# Substitutions in a nanobody against a DUF3958 domain-containing protein

The surface that the nanobody covered on its target, a DUF3958 domain-containing protein, was built from helices, with exposed glutamates lying among leucines, alanines and other side chains. Every structure and outcome described here was computed rather than measured.

Target sequence: MSQEIEKRISQCNQKLRNIFEEQNENRIALQNQERAEVSFHEWKNRSNRLFNRILETWHGDKEVFHLFTNMRQEIGQYERKLTFELENEKETLLKEKRHLSEKENDLSYEQQQLQREANT

Starting nanobody, numbered sequentially along the chain: QVQLQESGGGLVMTGGSLRLSCAVSGRFSRHLIIAWFRQAPGKEREFVSGMQSHSDRTYSADSVKDRFTISRDKTKNTVYLQMNSLKPEDTAVYYCAATHGVLFFLMPQPENYDYWGQGTQVTVSS

Predicted complex (target, then binder):
């Protein structure tokens, strides 16, 4: 047994602490992503209800109908862009979550092996 | 964990400029969102401007977006708020706040931020 093994254990434990910090940051980011998704869904629902009422009320006035139909189309394009961005951001966070879990498992196995070497 | 410390507040005349600094210590992760809030006497804290630490995305309240610019110094872990064309209405205590997230434009509420600085006073006189 050498102080070299004890140094390796200390380095491994530090890497594990860093991973746990990254996992916590990832968890908070996923929670905030979910809050953003809920807020966006609620905004979309309110927007759709408003536009449907306007179109039902004013469809007989062709100029008003055209104006609001064009506005709805433009907002729809923006909604689709934001939906795509939210989905991509979520996929990135979920990939990171899996990667961090894999790193944790690998480092935990290494730490266990080093501890057995230190005890012999 | 993140610690924030503001600096650069002071007294300035209407039309003047001021640059606030937020020093970020601790872990400056790629998920970090940093925002400036302000609180005038007798009012609630309001969002001013925010940025994600590892992207070009910034977001500013409509009332300041043509006058205030948020930026960072990547080498010093420092976030700045450049305030131009200052008005008496800009008088407030300015706070730096932070949380972890990826898309911040839907998060202007103070309760979504986990870390807060102590604040720096900005006073704009006539």
């Amino acid at each position: 047994m050498s102080q070299e093994i004890e140094k390796r254990i200390s380095q491994c434990n530090q890497k594990l602490r860093n991973i746990f910090e990254e996992q916590n940051e990832n968890r908070i980011a996923l929670q905030n992503q979910e809050r953003a998704e809920v807020s966006f869904h609620e905004w979309k629902n309110r927007s759709n209800r408003l536009f449907n009422r306007i179109l039902e009320t004013w469809h007989g006035d062709k100029e008003v109908f055209h104006l609001f139909t064009n506005m709805r189309q433009e907002i729809g394009q923006y909604e689709r862009k934001l939906t795509f961005e939210l989905e991509n951001e979520k996929e990135t966070l979920l990939k990171e979550k899996r990667h961090l879990s894999e790193k944790e498992n690998d480092l935990s196995y290494e730490q266990q092996q080093l501890q057995r070497e230190a005890n012999t | 964990q993140v610690q924030l410390q503001e600096s650069g507040g002071g007294l300035v005349m209407t039309g003047g400029s001021l640059r606030l600094s937020c020093a970020v210590s601790g872990r400056f992760s790629r998920h970090l969102i940093i925002a400036w809030f302000r609180q005038a006497p007798g009012k609630e804290r309001e969002f001013v401007s925010g940025m994600q630490s590892h992207s070009d995305r910034t977001y500013s309240a409509d009332s300041v977006k043509d006058r205030f610019t948020i930026s960072r110094d990547k080498t010093k872990n420092t976030v700045y708020l450049q305030m131009n064309s200052l008005k008496p209405e800009d008088t407030a205590v300015y706070y730096c706040a932070a949380t972890h997230g990826v898309l911040f434009f839907l998060m202007p509420q103070p309760e979504n931020y986990d870390y807060w600085g102590q604040g720096t006073q900005v006073t704009v006189s006539s």

At the start, binder Arg27, Arg30 and Arg57 formed salt bridges with target glutamates, while the CDR3 loop lay against target residues including Ile28, Asn32, Ala36 and Leu82. Each step modified the best design so far.

## V102I

In the V102I variant, binding was predicted to be weaker than in the starting design. Val102 in CDR3 had rested against target Glu89 and Leu93, but the variant could not be placed reliably. One extra methyl group may have been too much for that space, and valine stayed.

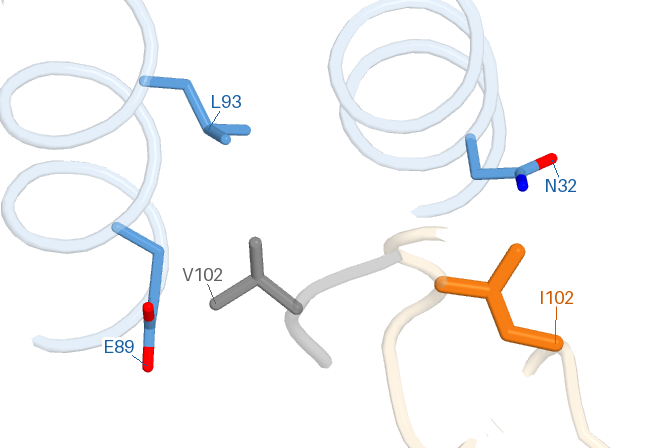
V102I laid onto the earlier pose, with the old side chain gray, the new one orange, and target Asn32, Glu89 and Leu93 blue. Each close-up shows one of several predicted models, with close polar atoms joined by dashes; a bond that most other predictions lack is treated as absent in the text.

## R27Y, T99Q and H100V

With R27Y, T99Q and H100V in place, the nanobody was expected to bind far worse. Binder Arg27 had paired with target Glu22 and Glu25, while binder Thr99 and the His100 backbone had hydrogen-bonded to target Asn32. No dependable pose emerged, so the trio was dropped without revealing which substitution did the harm.

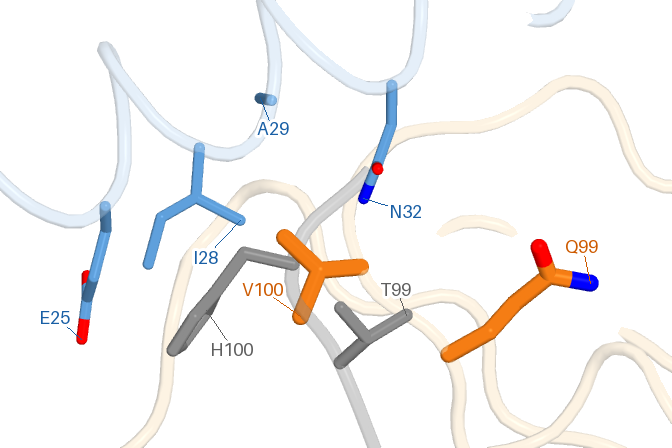
H100V and T99Q beside target Glu25, Ile28, Ala29 and Asn32.

## H31R

The model suggested that H31R raised affinity. His31 in CDR1 had touched target Ala29 and hydrogen-bonded to Glu96. Arginine formed salt bridges with both Glu89 and Glu96 and lay against target Leu93, a contact that binder Val102 gave up. Its length and positive charge probably suited a leucine flanked by acids, and it was carried forward.

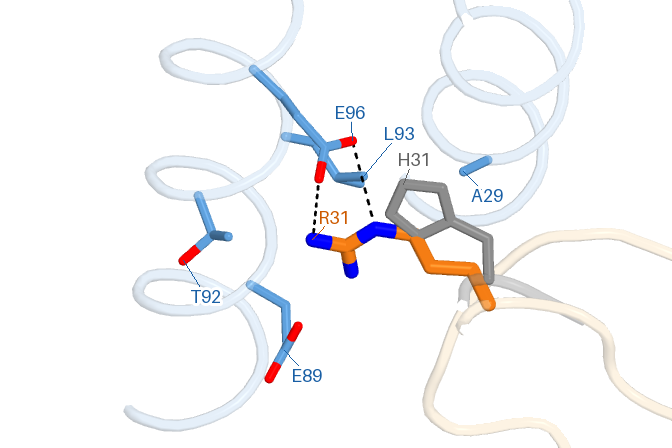
H31R with target Ala29, Glu89, Leu93 and Glu96.

## R31Y

With R31Y, the nanobody ranked below the best design so far in predicted binding. Tyrosine touched target Glu25, Ala29, Leu93 and Glu96 and hydrogen-bonded to Asn26, but the arginine's salt bridges were gone. Charge pairing seemed to matter more here than breadth of contact, and Arg31 stayed.

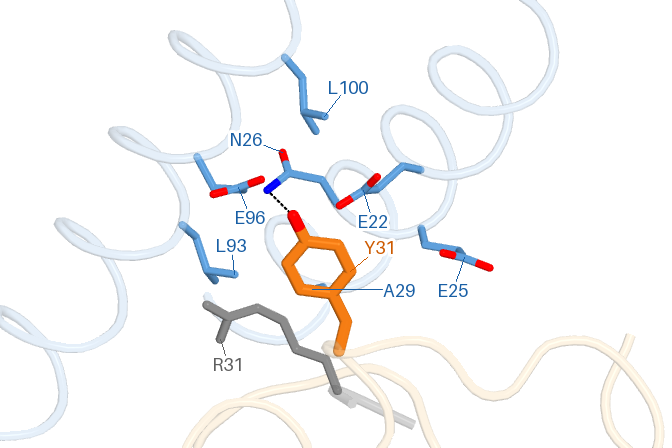
R31Y among target Glu25, Asn26, Ala29, Leu93 and Glu96.

## G101I

G101I was computed to be a large impairment. Gly101 in CDR3 had only grazed target Ala29, and the variant had no trustworthy pose. Glycine, which was retained, may have allowed a close approach or a backbone turn that a branched residue could not.

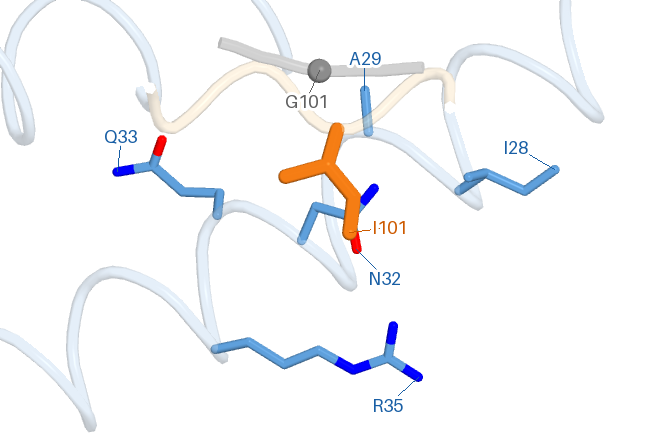
G101I laid onto the earlier pose near target Ile28, Ala29, Asn32 and Gln33.

## H54R, S55D and H100Y

The variant combining H54R, S55D and H100Y was a stronger predicted binder than the best design so far. In CDR2, Arg54 reached target Glu89 with a salt bridge where histidine had made no lasting contact, and position 55 remained unengaged. In CDR3, Tyr100 kept the histidine's contacts with target Glu25, Ile28 and Asn32 and added Ala29.

Elsewhere, binder Ser29 gained a hydrogen bond to target Glu25, and binder Arg27 lost its packing against target Glu21. The new charge pair or the larger ring could have explained the gain, but neither was tested alone. All three substitutions went forward.

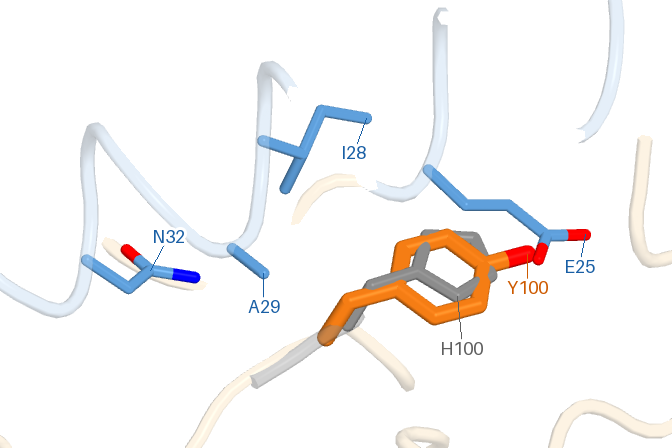
H100Y against target Glu25, Ile28, Ala29 and Asn32.

## T99R

In the T99R variant, the modelled association was weaker than in the best design so far. Binder Thr99 had hydrogen-bonded to target Asn32, which arginine merely brushed. The pose shifted, and although new salt bridges formed in CDR1, binder Arg31 lost target Glu89 and Leu93. The short polar threonine apparently fitted better, and it was kept.

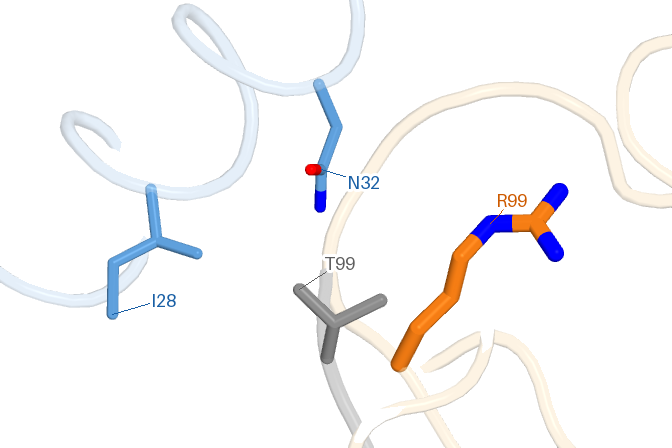
T99R next to target Ile28 and Asn32.

## L106F

With L106F in place, the nanobody was predicted to bind better. Leu106 in CDR3 had touched target Ala36 and made a backbone hydrogen bond to Ser39, whereas phenylalanine packed across Ala36, Ser39 and Phe40. The ring probably filled this largely nonpolar patch more completely.

Its neighbours adjusted too: binder Phe104 gained target Ala36 and Leu82, binder Leu103 left target Glu85 and Leu86, and binder Met107 left target Asn32. Phe106 was carried forward.

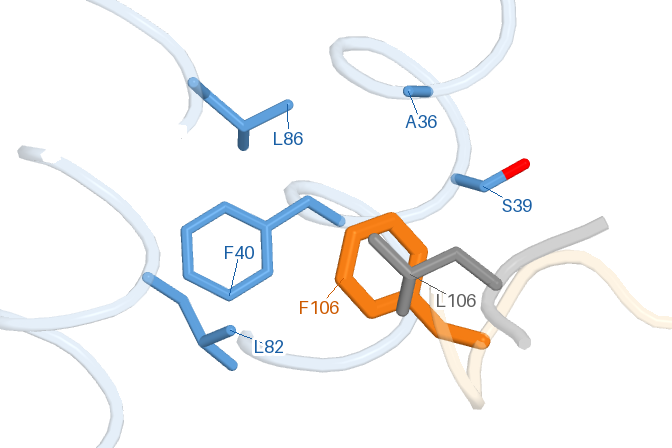
L106F with target Ala36, Ser39, Phe40, Leu82 and Leu86.

## Y115K

The model suggested that Y115K left affinity about where it was. Tyr115 in CDR3 had only skimmed target Asn24 and Ile28, and lysine found no steady partner. Binder Tyr100 lost its contact with target Ala29 at little apparent cost. The substitution was not adopted.

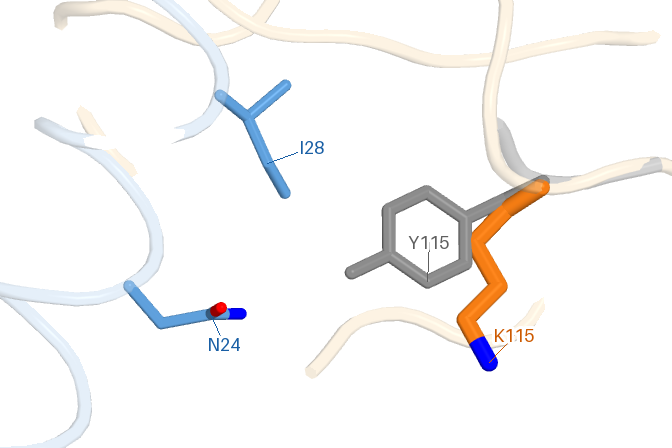
Y115K near target Asn24 and Ile28.

## S29N, Y100D and F106Y

With S29N, Y100D and F106Y, predicted binding ranked far below that of the best design so far. The substitutions altered a hydrogen-bond partner of target Glu25 and the rings lying on target Ile28 and Phe40, and no reliable pose remained. An aspartate near Glu25 may have been repelled, but this step could not apportion the loss. None was kept.

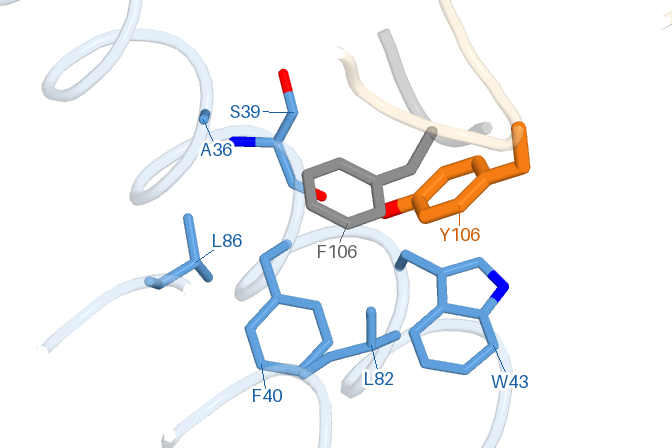
F106Y laid onto the earlier pose among target Ala36, Ser39, Phe40 and Trp43.

## F105L

F105L came out as a large predicted impairment. Phe105 in CDR3 had nestled against target Trp43, Tyr78 and Leu82, whereas leucine scarcely reached Tyr78. Hydrophobicity alone seemed insufficient in this aromatic cluster, which probably needed the reach and flat face of a ring. Phenylalanine stayed.

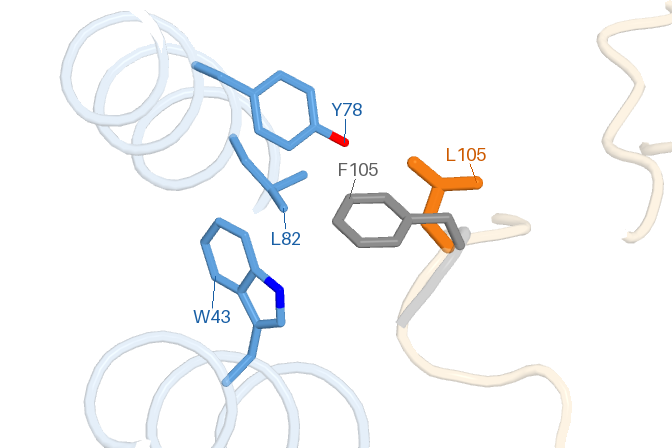
F105L facing target Trp43, Tyr78 and Leu82.

## G101V, V102S and D114E

The variant carrying G101V, V102S and D114E was a far weaker predicted binder and was discarded. Binder Val102 had leaned on target Glu89, while binder Gly101 and Asp114 had made only glancing contacts. The variant could not be positioned with confidence. Losing the glycine was a plausible cause, given G101I, but the other substitutions may have contributed.

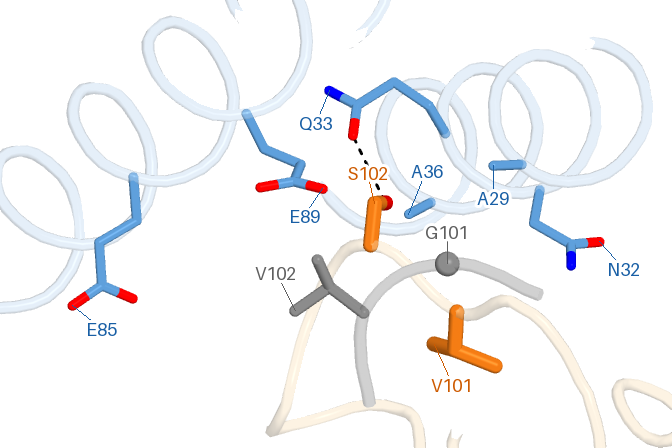
V102S and G101V near target Ala29, Asn32, Glu85 and Glu89.

## F106Y

In the F106Y variant, computed binding was far weaker than in the best design so far. Binder Phe106 had covered target Ala36, Ser39 and Phe40, but tyrosine held no stable contact, and binder Arg57 lost its salt bridge to target Glu85. The hydroxyl was probably costly to bury in this patch. This substitution alone could have accounted for the loss seen alongside S29N and Y100D, and it was rejected.

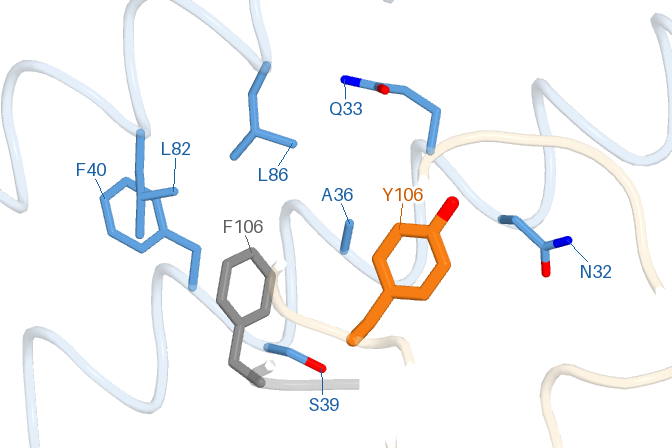
F106Y with target Ala36, Ser39, Phe40, Leu82 and Leu86.

## F106H

With F106H in place, the nanobody was expected to bind far worse. Histidine kept none of the phenylalanine's packing, and the pose moved, with binder Arg31 trading target Glu89 for Glu22 and Glu25. As with tyrosine, a more polar ring seemed a poor match for the patch, and Phe106 remained.

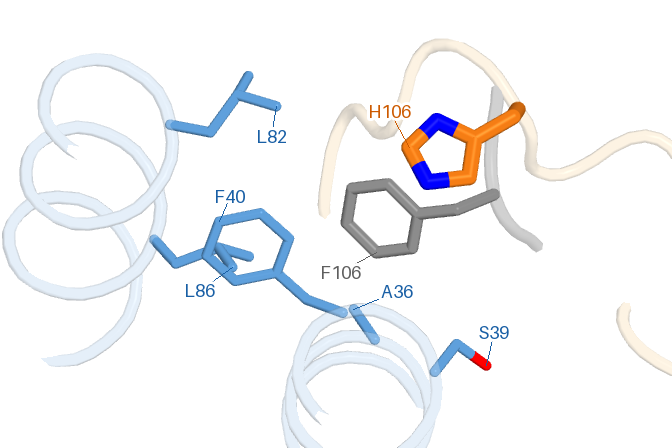
F106H beside target Ala36, Ser39 and Phe40.

## N112A

The model suggested that N112A left affinity essentially unchanged. Asn112 in CDR3 had lightly touched target Asn32 and Arg35, and alanine made a backbone hydrogen bond to Asn32. Binder Asp114 gained packing against target Ile28, while binder Glu111 lost its backbone hydrogen bond to target Arg35. These exchanges may have cancelled out, and asparagine was retained.

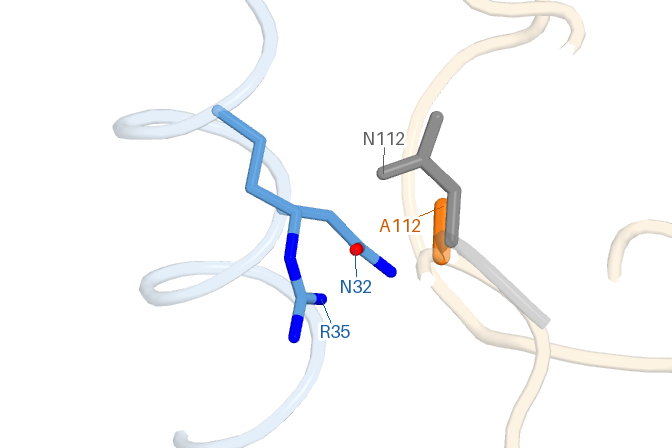
N112A near target Asn32 and Arg35.

## Y115M

With Y115M, the nanobody ranked alongside the best design so far in predicted binding. Methionine gave up the tyrosine's faint contacts with target Asn24 and Ile28 and made no lasting ones of its own. Together with Y115K, this suggested that the position contributed little, and tyrosine stayed.

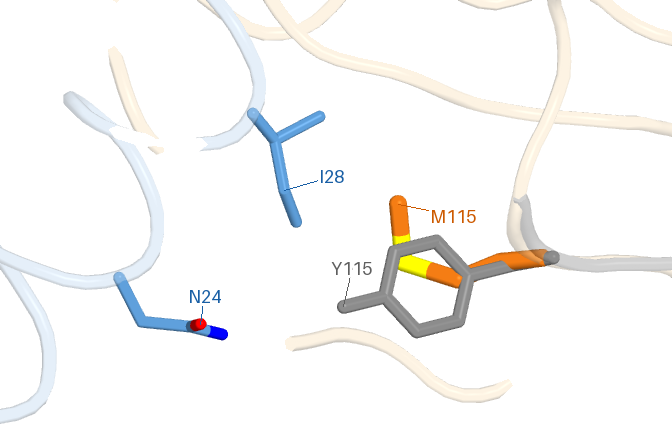
Y115M beside target Asn24 and Ile28.

## F104V, F106L and M107L

Together, F104V, F106L and M107L were a large computed impairment. Binder Phe104 had spanned target Ala36, Leu82, Glu85 and Leu86, whereas valine made no persistent contact. Binder Leu106 touched target Ala36 and Leu86 but not Phe40, and at binder position 107 leucine exchanged target Arg35 and Ala36 for Asn32.

Even the unchanged binder Phe105 lost target Trp43 and Tyr78, which suggested that these CDR3 residues packed as a unit. Their individual shares could not be separated, and all three substitutions were dropped.

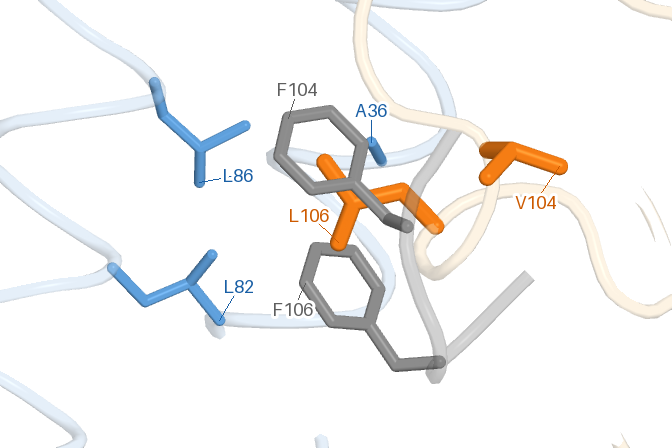
F106L and F104V, with the old binder laid onto the new pose, near target Ala36, Leu82 and Leu86.

## H31R, H54R, S55D, H100Y and L106F together

The best design overall carried these five substitutions. It ranked far above the start in predicted binding, and its interface was modelled with confidence.

Final nanobody: QVQLQESGGGLVMTGGSLRLSCAVSGRFSRRLIIAWFRQAPGKEREFVSGMQSRDDRTYSADSVKDRFTISRDKTKNTVYLQMNSLKPEDTAVYYCAATYGVLFFFMPQPENYDYWGQGTQVTVSS

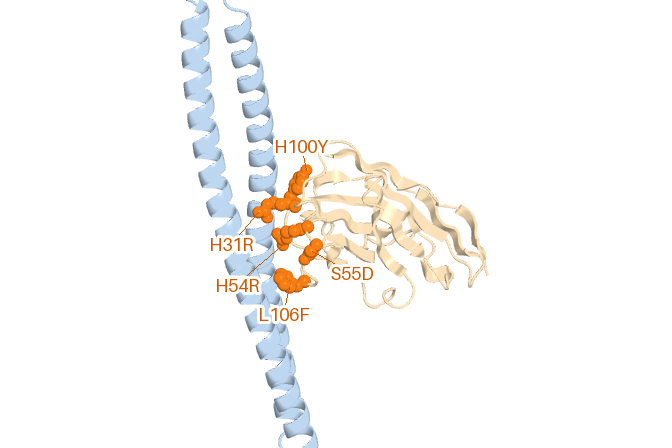
The whole final complex, with the target pale blue, the binder pale orange and the side chains that differ from the start as orange spheres.

## What this target wanted from a binder

The predictions favored nonpolar rings in CDR3, with binder Phe105 against target Trp43, Tyr78 and Leu82, and binder Phe106 against target Ala36, Ser39 and Phe40. Binder Phe104 and Tyr100 extended that packing, although they were only ever changed in combination.

Along the acidic surface, they favored arginine, most clearly at binder position 31, between target Glu89 and Glu96. Binder Arg27, Arg54 and Arg57 paired with target Glu25, Glu89 and Glu85, respectively. Between the helical stretches, they favored keeping the binder's compact Thr99, Gly101 and Val102, with the threonine hydrogen-bonded to target Asn32.

The binder changes they disfavored were added bulk at 99, 101 or 102, tyrosine in place of Arg31, leucine at 105 and polar rings at 106. The substitutions tried at 112 and 115 made little predicted difference.